# Fitting an antibody to a colicin D immunity domain

How does an antibody grip a surface where aromatic rings sit among charges of both signs? Covering the rings sheds water, but any charge buried along the way needs a new partner. That is the problem posed by this largely helical site on a colicin D immunity protein domain-containing protein from Bacteroidota.

Target: MTEQKYKLLIDNYLNKGSSVEKFTNAFFQQWKHDRDNEIVHDSKFQRLIDRLFTSCDCYSENLQRPIEISETELRNEVGLLSHIWWG

Starting antibody Fv: VH: QVQLVQSGAEVKKPGASVKVSCKASGYTFTWYDINWVRQATGQGLEWMGWMDPNDGNTGYAQKFQGRVTMTRNTSISTAYMELSSLRSEDTAVYYCARVGPGYAGLSRFGMDVWGQGTTVTVSS VL: QSVLTQPPSVSAAPGQKVTISCSGSSSNIGSRFVYWYQQLPGTAPKLLIYSNHPASSGIPDRFSGSKSGTSATLGITGLQTGDEADYYCGTRDSSLGDNGVFGGGTKLTVL

Predicted complex (target, then binder):
């Protein structure tokens, strides 16, 4: 059920229905909601979400540090992870 | 580089208060809980509580309820821990630590980045 | 005494294997993820293991975690002198208002 909430956020972003800033904020809010309500996902899905959390945190409009990633890199990561889990 | 840098050592008298700061850098401060953990000389780790920088919510260990206040200033990415009514047994190194995402953070206990520690000495 | 019980010390020779136990209850280890911390002398603790996963890519494969019922175990193989440290298990405890709790710590000596 809560996996579907992530799918909706991801699909909306990949289809350009939301900006990168709106996507990363909505992703964080969904992640925080799940943590705060002790929602448990499939363990492989949880690792995918954890990776995406880190990528969203590393996103920067203006790259200054080696760990930071561009929107193009983030969009590619989101697309890859979506394909891995939902095909 | 993700970092937590704490304020310097403090010497206090019994009955006083101490406020330790913990400045975060290299990550989005409001996305990760901050825990506070202390350690008396030659002793084990003692969990004091968590603080969520996004909304300022806290959860304190029962032992410290009524004596501890954990706060933050998001504009300078800094967390604070204040302990009041100090006693000699409060002499310890006080650590701030970031709770990581995912499995590390699911129980608000997986502390993936630690500050260097702040020595607080309580003596008369 | 600590809510989580660890042996005060363990020792073994370089290259050997040790395990460090952590005994709790259904209100903590029995229902929550278990975390292991390494504290090298004079340093802050470092997250080593959460559940049965290394905390980061920098953690050698020779560190492992497991749990059964209300007990957890940290395993270390191929011991090195640099592994001498204090090791703490930790988790949350629902019987204590979801306080975080640490075990009392285990001193590992590599002889």
């Amino acid at each position: 059920m809560t996996e579907q909430k992530y799918k909706l956020l991801i699909d909306n972003y990949l289809n350009k229905g939301s900006s990168v800033e709106k996507f990363t904020n909505a992703f964080f809010q969904q992640w925080k909601h799940d943590r705060d309500n002790e929602i448990v996902h499939d363990s492989k899905f949880q690792r995918l979400i954890d990776r995406l959390f880190t990528s969203c945190d590393c996103y920067s409009e203006n790259l200054q540090r080696p760990i930071e990633i561009s929107e193009t890199e983030l969009r590619n990561e989101v697309g890859l992870l979506s394909h891995i889990w939902w095909g | 580089q993700v970092q937590l840098v704490q304020s310097g050592a403090e010497v206090k008298k019994p009955g006083a208060s101490v406020k330790v700061s913990c400045k975060a850098s290299g990550y989005t401060f409001t996305w990760y809980d901050i825990n506070w953990v202390r350690q008396a000389t030659g002793q084990g780790l003692e969990w004091m509580g968590w603080m969520d920088p996004n909304d300022g919510n806290t959860g304190y260990a029962q032992k410290f309820q009524g004596r501890v206040t954990m706060t933050r200033n998001t504009s300078i990415s800094t967390a604070y821990m204040e302990l009041s009514s100090l006693r000699s047994e409060d002499t310890a190194v006080y650590y701030c630590a970031r709770v990581g995402p995912g499995y590390a953070g699911l129980s608000r206990f997986g502390m993936d980045v630690w500050g260097q520690g702040t020595t607080v000495t309580v003596s008369s | 005494q600590s809510v989580l019980t660890q042996p005060p010390s363990v020792s073994a020779a370089p290259g050997q294997k040790v395990t460090i136990s952590c005994s709790g209850s259904s209100s903590n280890i029995g229902s929550r993820f278990v975390y292991w911390y390494q504290q090298l002398p004079g340093t802050a603790p470092k997250l080593l293991i959460y559940s049965n996963h290394p905390a980061s890519s920098g953690i050698p494969d020779r560190f492992s975690g497991s749990k059964s019922g209300t007990s957890a175990t940290l395993g270390i193989t191929g011991l090195q002198t640099g592994d001498e440290a204090d090791y703490y298990c930790g988790t949350r405890d629902s019987s204590l208002g979801d306080n975080g709790v640490f075990g009392g710590g285990t001193k590992l000596t590599v002889l």

However plausible, all structures and binding effects here are computed rather than measured. Numbering runs sequentially along each chain, not by an antibody scheme. Antibody residues are marked VH or VL, and unmarked residues belong to the target. Each variant is built on, and compared with, the best design so far.

## VH Y27R + T28S + D33E + L106A

VH T28 hydrogen-bonds to D57 and VH D33 pairs with R35, while VH Y27 and VH L106 only graze the target. What does changing all four do?

Prediction: Binding is modelled as worse, so the starting design stays. Without a reliable pose, the cause is unclear.

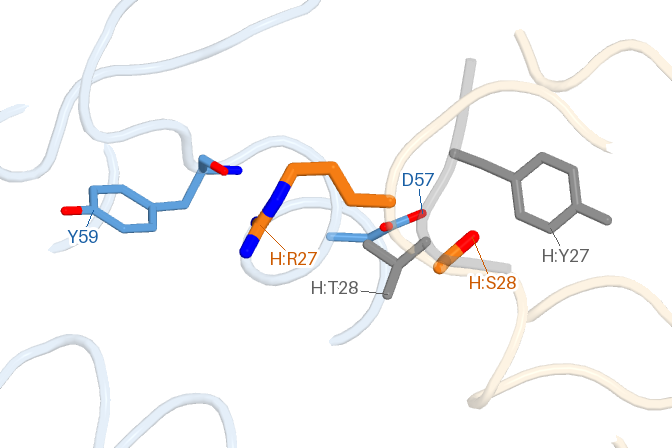
VH Y27R + T28S overlaid on the earlier pose near D57 and Y59, with old side chains gray, new ones orange and target residues blue. Throughout, dashed lines are the polar contacts of just the one model drawn; the description keeps to bonds found in a majority of the models.

## VH G26Y + N54D + N57K + G105I

The VH G26 backbone hydrogen-bonds to R65, VH N54 rests on F28, VH G105 brushes R35, and VH N57 has no lasting contact. How do added bulk and charge fare?

Prediction: The modelled interface improves, and all four mutations carry forward. VH Y26 lies against R65 and VH I105 against R35, while VH K57 stays free. VH D54 keeps F28 and adds a salt bridge to K32. Packing and charge pairing may both contribute.

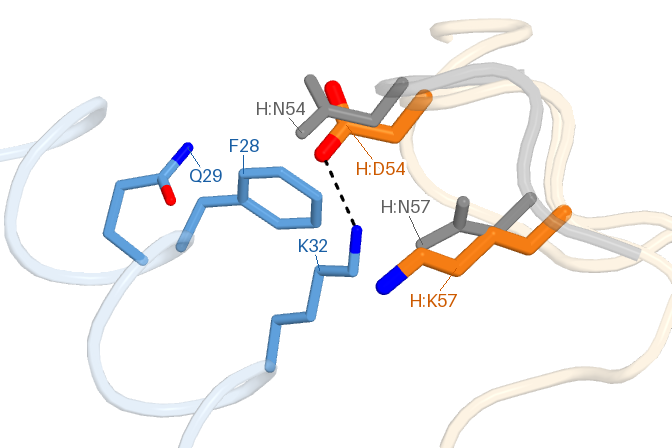
VH N54D + N57K with F28, Q29 and K32.

## VH T28K + D55E + P101K + R108Q

VH T28 bonds to D57, VH P101 sits against F53, and salt bridges link VH D55 to K32 and VH R108 to D36. How does this rearrangement of charge fare?

Prediction: The calculation strongly disfavors it and finds no dependable pose. Losing the D36 pairing and putting a charge beside F53 are possible costs.

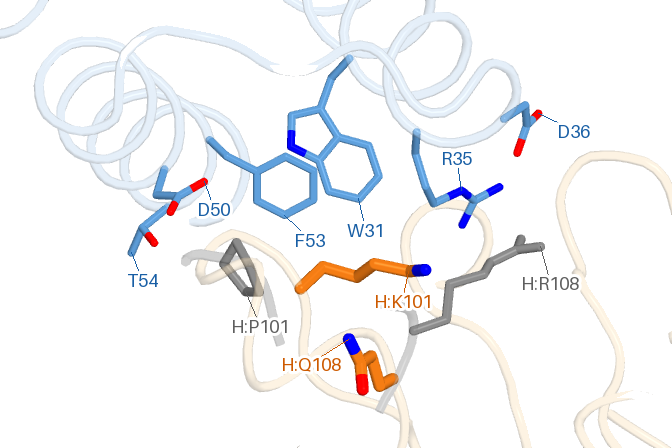
VH P101K + R108Q with R35, D36 and F53.

## VH Y26G + Y103L + I105G and VL G100L

VH Y26 contacts R65, VH Y103 and VH I105 lean on R35, and VL G100 has no steady partner. What if the first three shrink and the last grows?

Prediction: Predicted affinity is much lower and the pose uncertain, perhaps because packing against both arginines is reduced.

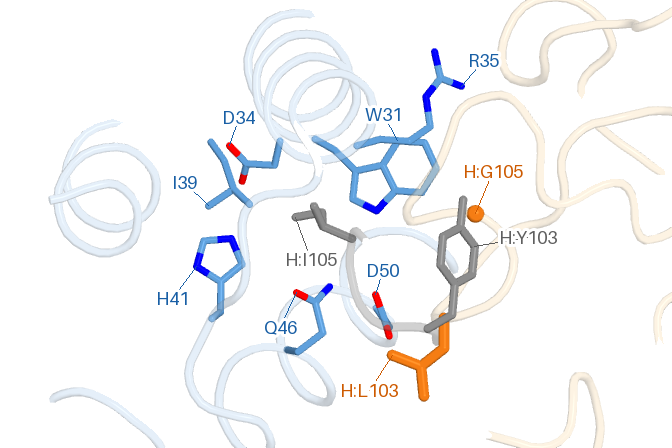
VH Y103L + I105G with W31, R35 and Q46.

## VH T28R and VL R92K

VH T28, in CDR-H1, bonds to D57 through both backbone and side chain, while VL R92 makes no stable contact. What follows from these two swaps?

Prediction: The variant is predicted to bind better, and both mutations are kept. VH R28 retains the backbone bond and reaches the backbones of C56, D57 and Y59. Arginine can donate hydrogen bonds to several carbonyls at once, the likelier explanation since VL K92 has no steady contact here.

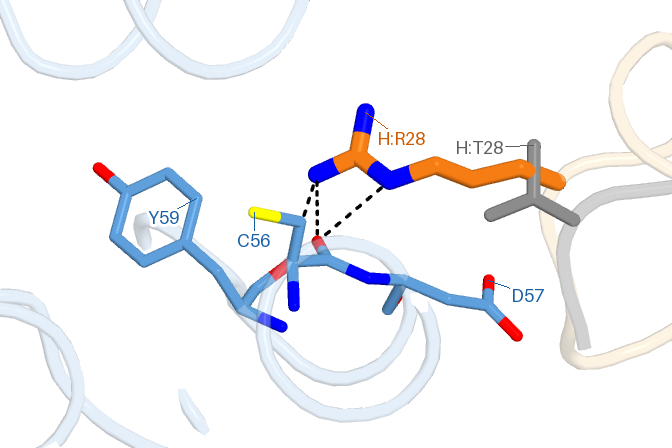
VH T28R with C56, D57 and Y59.

## VH Y32H + G102F + A104R + I105T

VH Y32 touches F53 and bonds to D57. In CDR-H3, VH A104 meets R35, while VH G102 and VH I105 only skim the target. Does this remodelling suit the site?

Prediction: The modelled interface deteriorates sharply. VH H32 still bonds to D57 but packs less, VH R104 shifts to Q46, and VH R28 loses a bond to D57. VH F102 presses on D50, possibly shielding that acid from water.

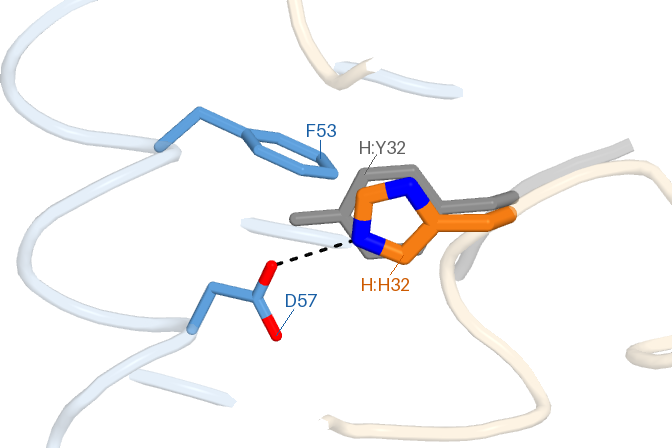
VH Y32H with F53 and D57.

## VH R28T + R108K

VH R28 holds the backbone around D57, and VH R108 pairs with D36. Can threonine and lysine stand in?

Prediction: Predicted affinity is far lower. VH K108 keeps the salt bridge, whereas VH T28 loses the bonds to the target backbone, making that reversion the likelier cause.

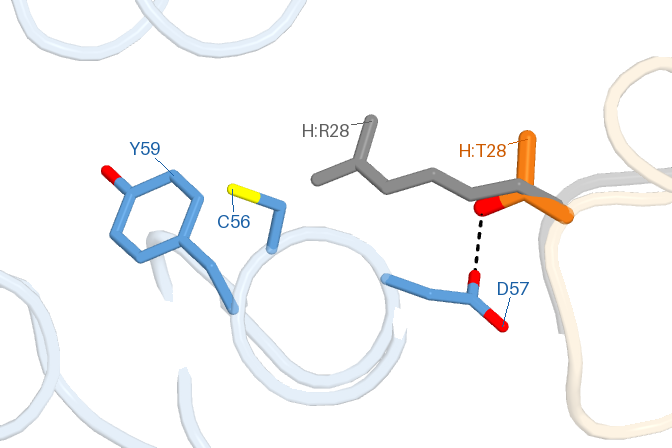
VH R28T with C56, D57 and Y59.

## VH R28T + T30A + Y103L

VH T30 grazes F28 and VH Y103 grazes D50. What happens when they change along with the backbone-binding VH R28?

Prediction: The variant is strongly disfavored by the calculation. VH L103 gains packing with Q46 and a backbone bond to D50, apparently too little to offset the arginine's lost bonds.

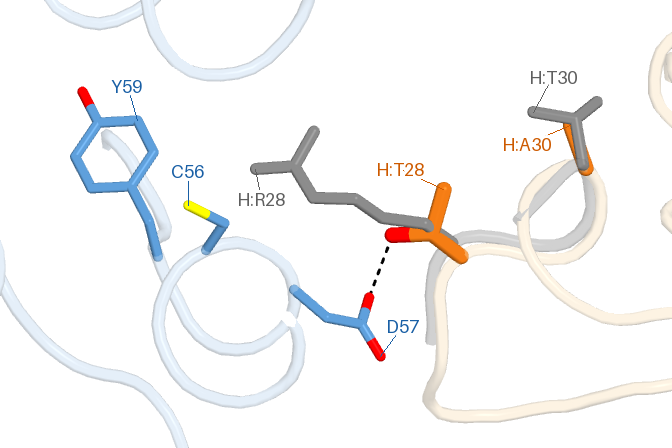
VH R28T + T30A with C56, D57 and Y59.

## VH Y26G + R28T + W31F + Y103R

VH W31 nestles among T24, F28, F53, C56 and D57. VH Y26 meets R65, VH R28 binds backbone, and VH Y103 brushes D50. How do these replacements fare?

Prediction: This variant is predicted to bind much worse, with no trustworthy pose. Shrinking three CDR-H1 contact residues probably removes too much interface.

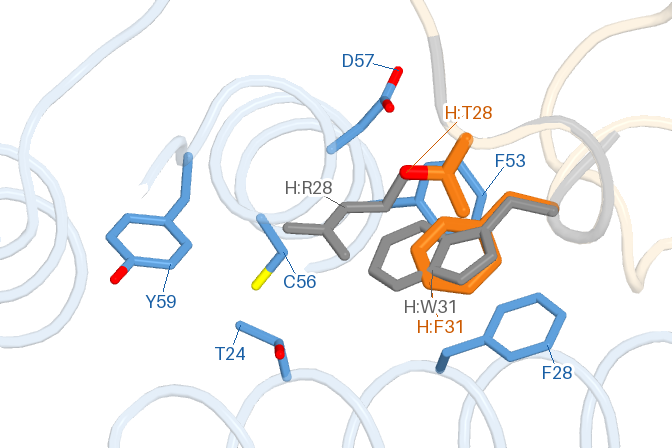
VH W31F + R28T overlaid on the earlier pose near F28, F53 and D57.

## VH Y27F + D55S + R98F

VH Y27 and VH R98 lie at the edge of D57, and VH D55 pairs with K32. What does reducing their polarity do?

Prediction: Computed affinity falls steeply, and the pose is unresolved. Losing a K32 salt bridge may matter, as might changes in loop shape.

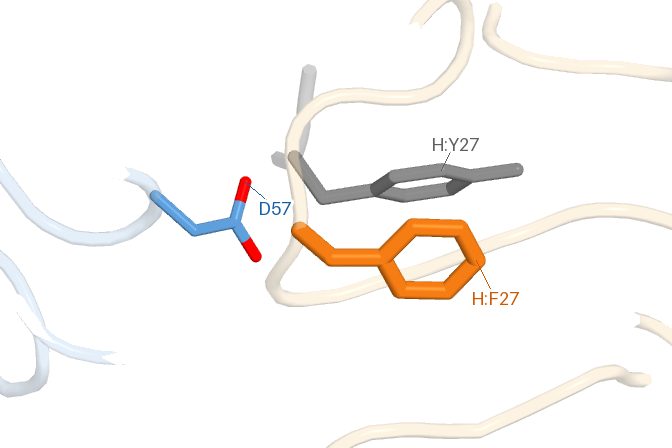
VH Y27F with D57.

## VH Y26D + D54I + I105K

VH Y26 rests on R65, VH D54 meets F28 and K32, and VH I105 skims E38. Does redistributing charge help?

Prediction: The calculation heavily disfavors it. No convincing pose emerges, so any new pairing with R65 or E38 seems insufficient to replace the old contacts.

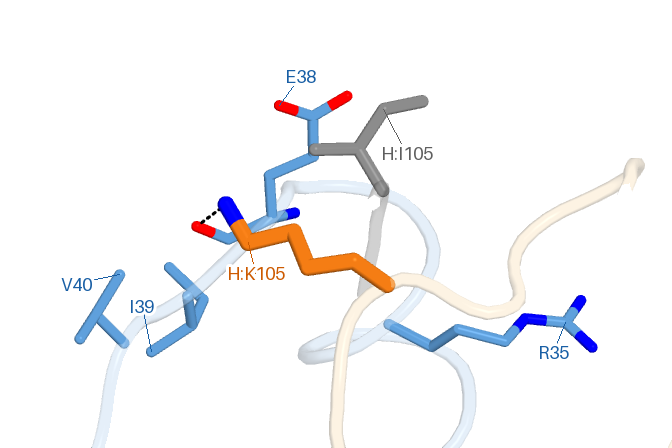
VH I105K with R35 and E38.

## VH P53L + Y103Q + L106A

VH Y103 only brushes D50, and neither VH P53 nor VH L106 holds a contact. What comes of changing them?

Prediction: Predicted affinity is higher, and this becomes the best design so far. VH Q103 hydrogen-bonds to Q46 and the target's W31 backbone, packs against both residues and R35, and bonds to D50 through its own backbone. VH A106 meets R35, while VH L53 stays free. Glutamine's amide both donates and accepts hydrogen bonds, which plausibly suits this polar spot.

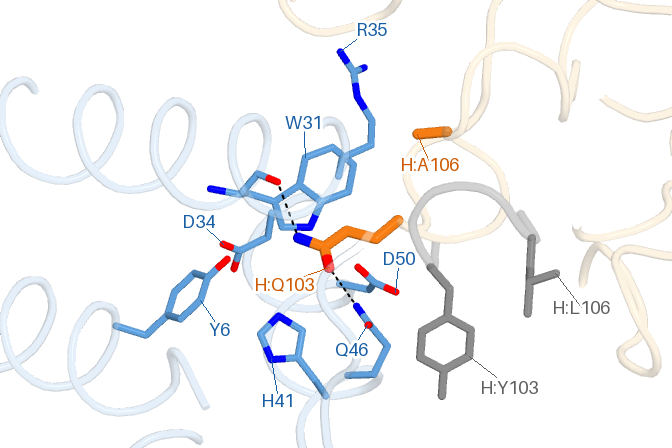
VH Y103Q + L106A with W31, R35, Q46 and D50.

## VH G102E + A106V and VL R32I

VH G102 skims target W31 and D50, VH A106 touches R35, and VL R32 pairs with E38. How are an acid and two branched side chains received?

Prediction: The modelled interface deteriorates greatly. None of the new residues holds a contact, and VH Q103 loses its bonds to W31 and Q46 as VH I105 moves against them. Repulsion from D50 may rearrange the loop, compounding the lost salt bridge.

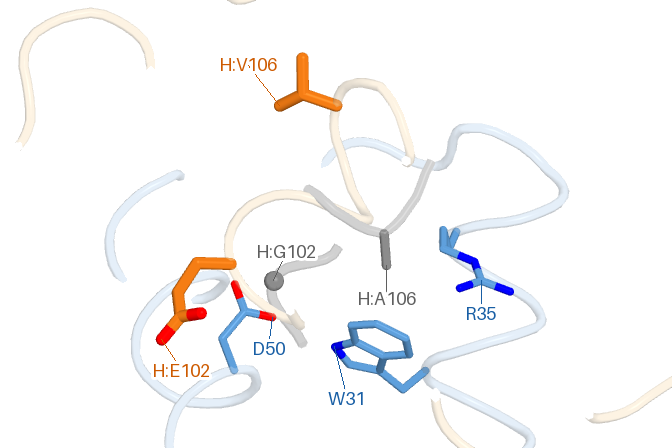
VH G102E + A106V with W31, R35 and D50.

## VH Y32T + D54A + R108Y

VH Y32 bonds to D57, VH D54 to K32 and VH R108 to D36. Can other side chains serve?

Prediction: Expected binding is far worse, with no settled pose. Removing two salt bridges and a ring beside F53 is a likely reason.

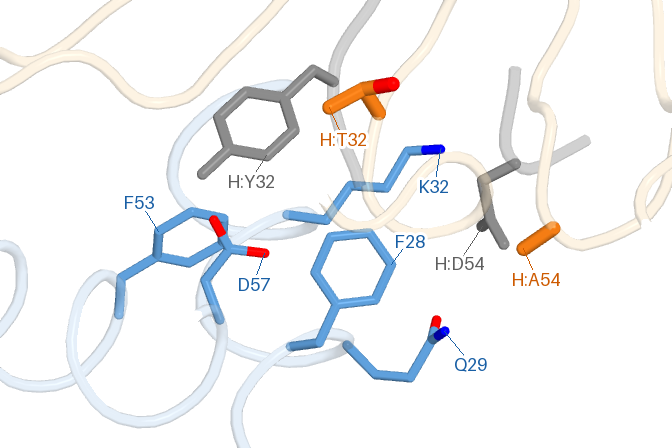
VH Y32T + D54A with K32, F53 and D57.

## VH W31Y + Y32R + G102K

VH W31 and VH Y32 share F53 and D57, while VH G102 lies near D50. What about a smaller ring and positive charges near those acids?

Prediction: The calculation strongly disfavors the variant and cannot place it reliably. Charge attraction may be a poor substitute for aromatic packing.

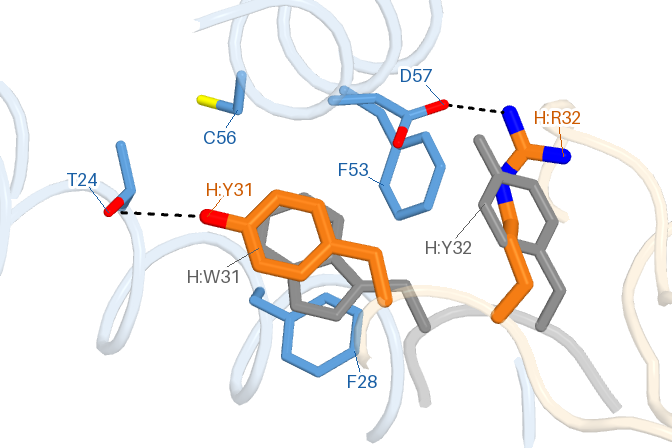
VH W31Y + Y32R with F28, F53 and D57.

## VH W31Y + Y32W + D33R + G102A

VH W31 and VH Y32 cover F53, VH D33 pairs with R35, and VH G102 grazes D50. What if the rings swap, the charge flips and the glycine grows?

Prediction: Modelled affinity drops sharply. The pose is uncertain, but an arginine facing R35 would plausibly turn attraction into repulsion.

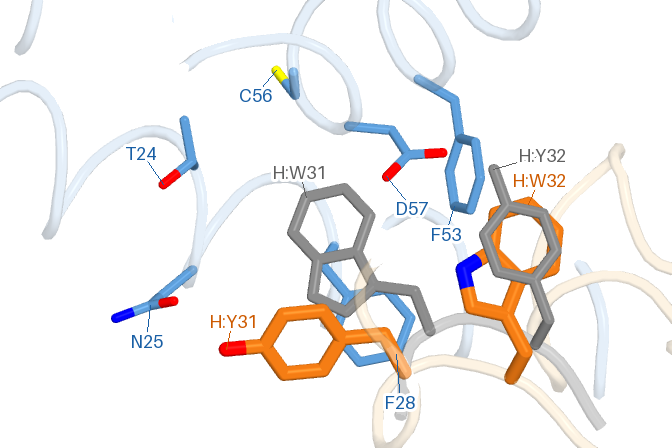
VH W31Y + Y32W overlaid on the earlier pose near F28, F53 and D57.

## VH R28T + P101T

VH R28 binds the backbone around D57, and VH P101 touches F53. Does threonine suit both places?

Prediction: The variant is predicted to bind worse. VH T101 keeps F53 and adds target W31, but the arginine's network goes, as do the VH Q103 bonds to W31 and Q46. Those losses probably outweigh the added packing.

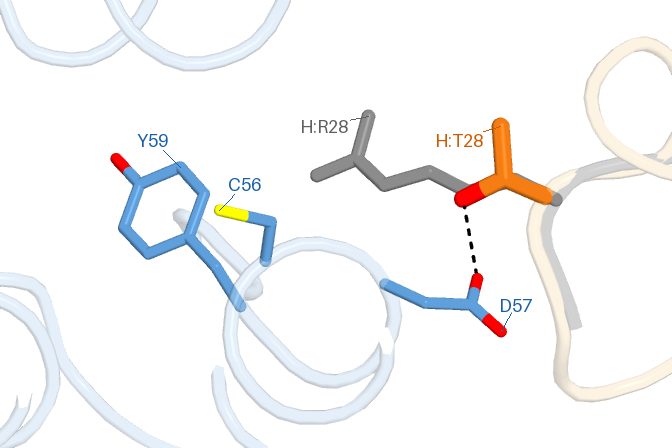
VH R28T with C56, D57 and Y59.

## VH R28T + W31H

VH R28 and VH W31 both engage C56 and D57, with the tryptophan also spanning T24, F28 and F53. Are smaller polar residues enough?

Prediction: The modelled interface deteriorates markedly. VH H31 keeps F28 and bonds to D57, but VH T28 scarcely reaches D57 and VH Y26 leaves R65. Although VH S107 gains a bond to E38, CDR-H1 appears to loosen.

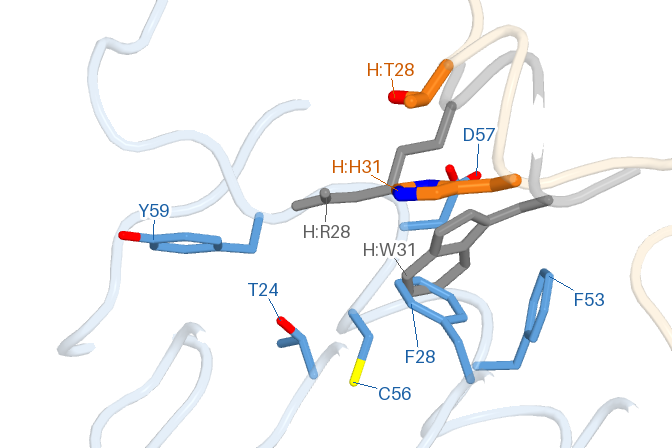
VH W31H + R28T with F28, F53 and D57.

## What this target wants

The best design overall comes from the VH P53L + Y103Q + L106A variant, which also carries VH G26Y + T28R + N54D + N57K + G105I and VL R92K. It is predicted to bind far better than the start, with a confidently modelled interface.

Final design: VH: QVQLVQSGAEVKKPGASVKVSCKASYYRFTWYDINWVRQATGQGLEWMGWMDLDDGKTGYAQKFQGRVTMTRNTSISTAYMELSSLRSEDTAVYYCARVGPGQAIASRFGMDVWGQGTTVTVSS VL: QSVLTQPPSVSAAPGQKVTISCSGSSSNIGSRFVYWYQQLPGTAPKLLIYSNHPASSGIPDRFSGSKSGTSATLGITGLQTGDEADYYCGTKDSSLGDNGVFGGGTKLTVL

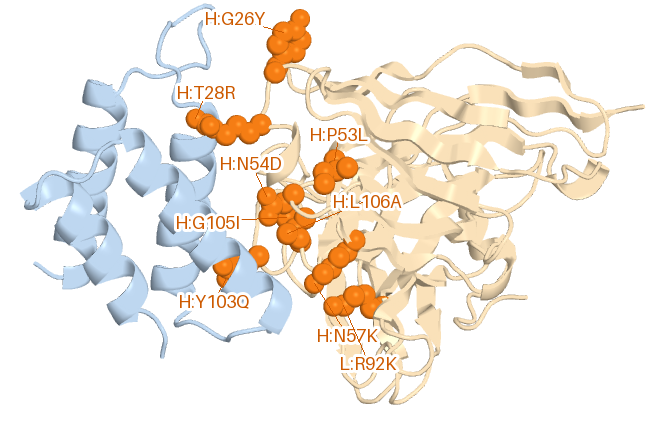
The final complex, with the target pale blue, the binder pale orange and side chains changed from the start as orange spheres.

Because mutations always come in groups, individual preferences remain inferences. In CDR-H1, the predictions favor a ring at VH Y26 against R65, a long hydrogen-bond donor at VH R28 for the backbone around D57, and large aromatics at VH W31 and VH Y32 over F53.

They also favor matched charges. The acids VH D33, VH D52, VH D54 and VH D55 surround K32 and R35, VH R108 pairs with D36, and both VL R32 and VL K92 reach E38 in the final model. In CDR-H3, they favor VH P101 against F53, an amide at VH Q103 and a small VH A106 beside R35.

The changes to avoid are those seen in disfavored variants: shrinking the CDR-H1 contact residues, removing or reversing salt bridges, and giving VH G102 a side chain.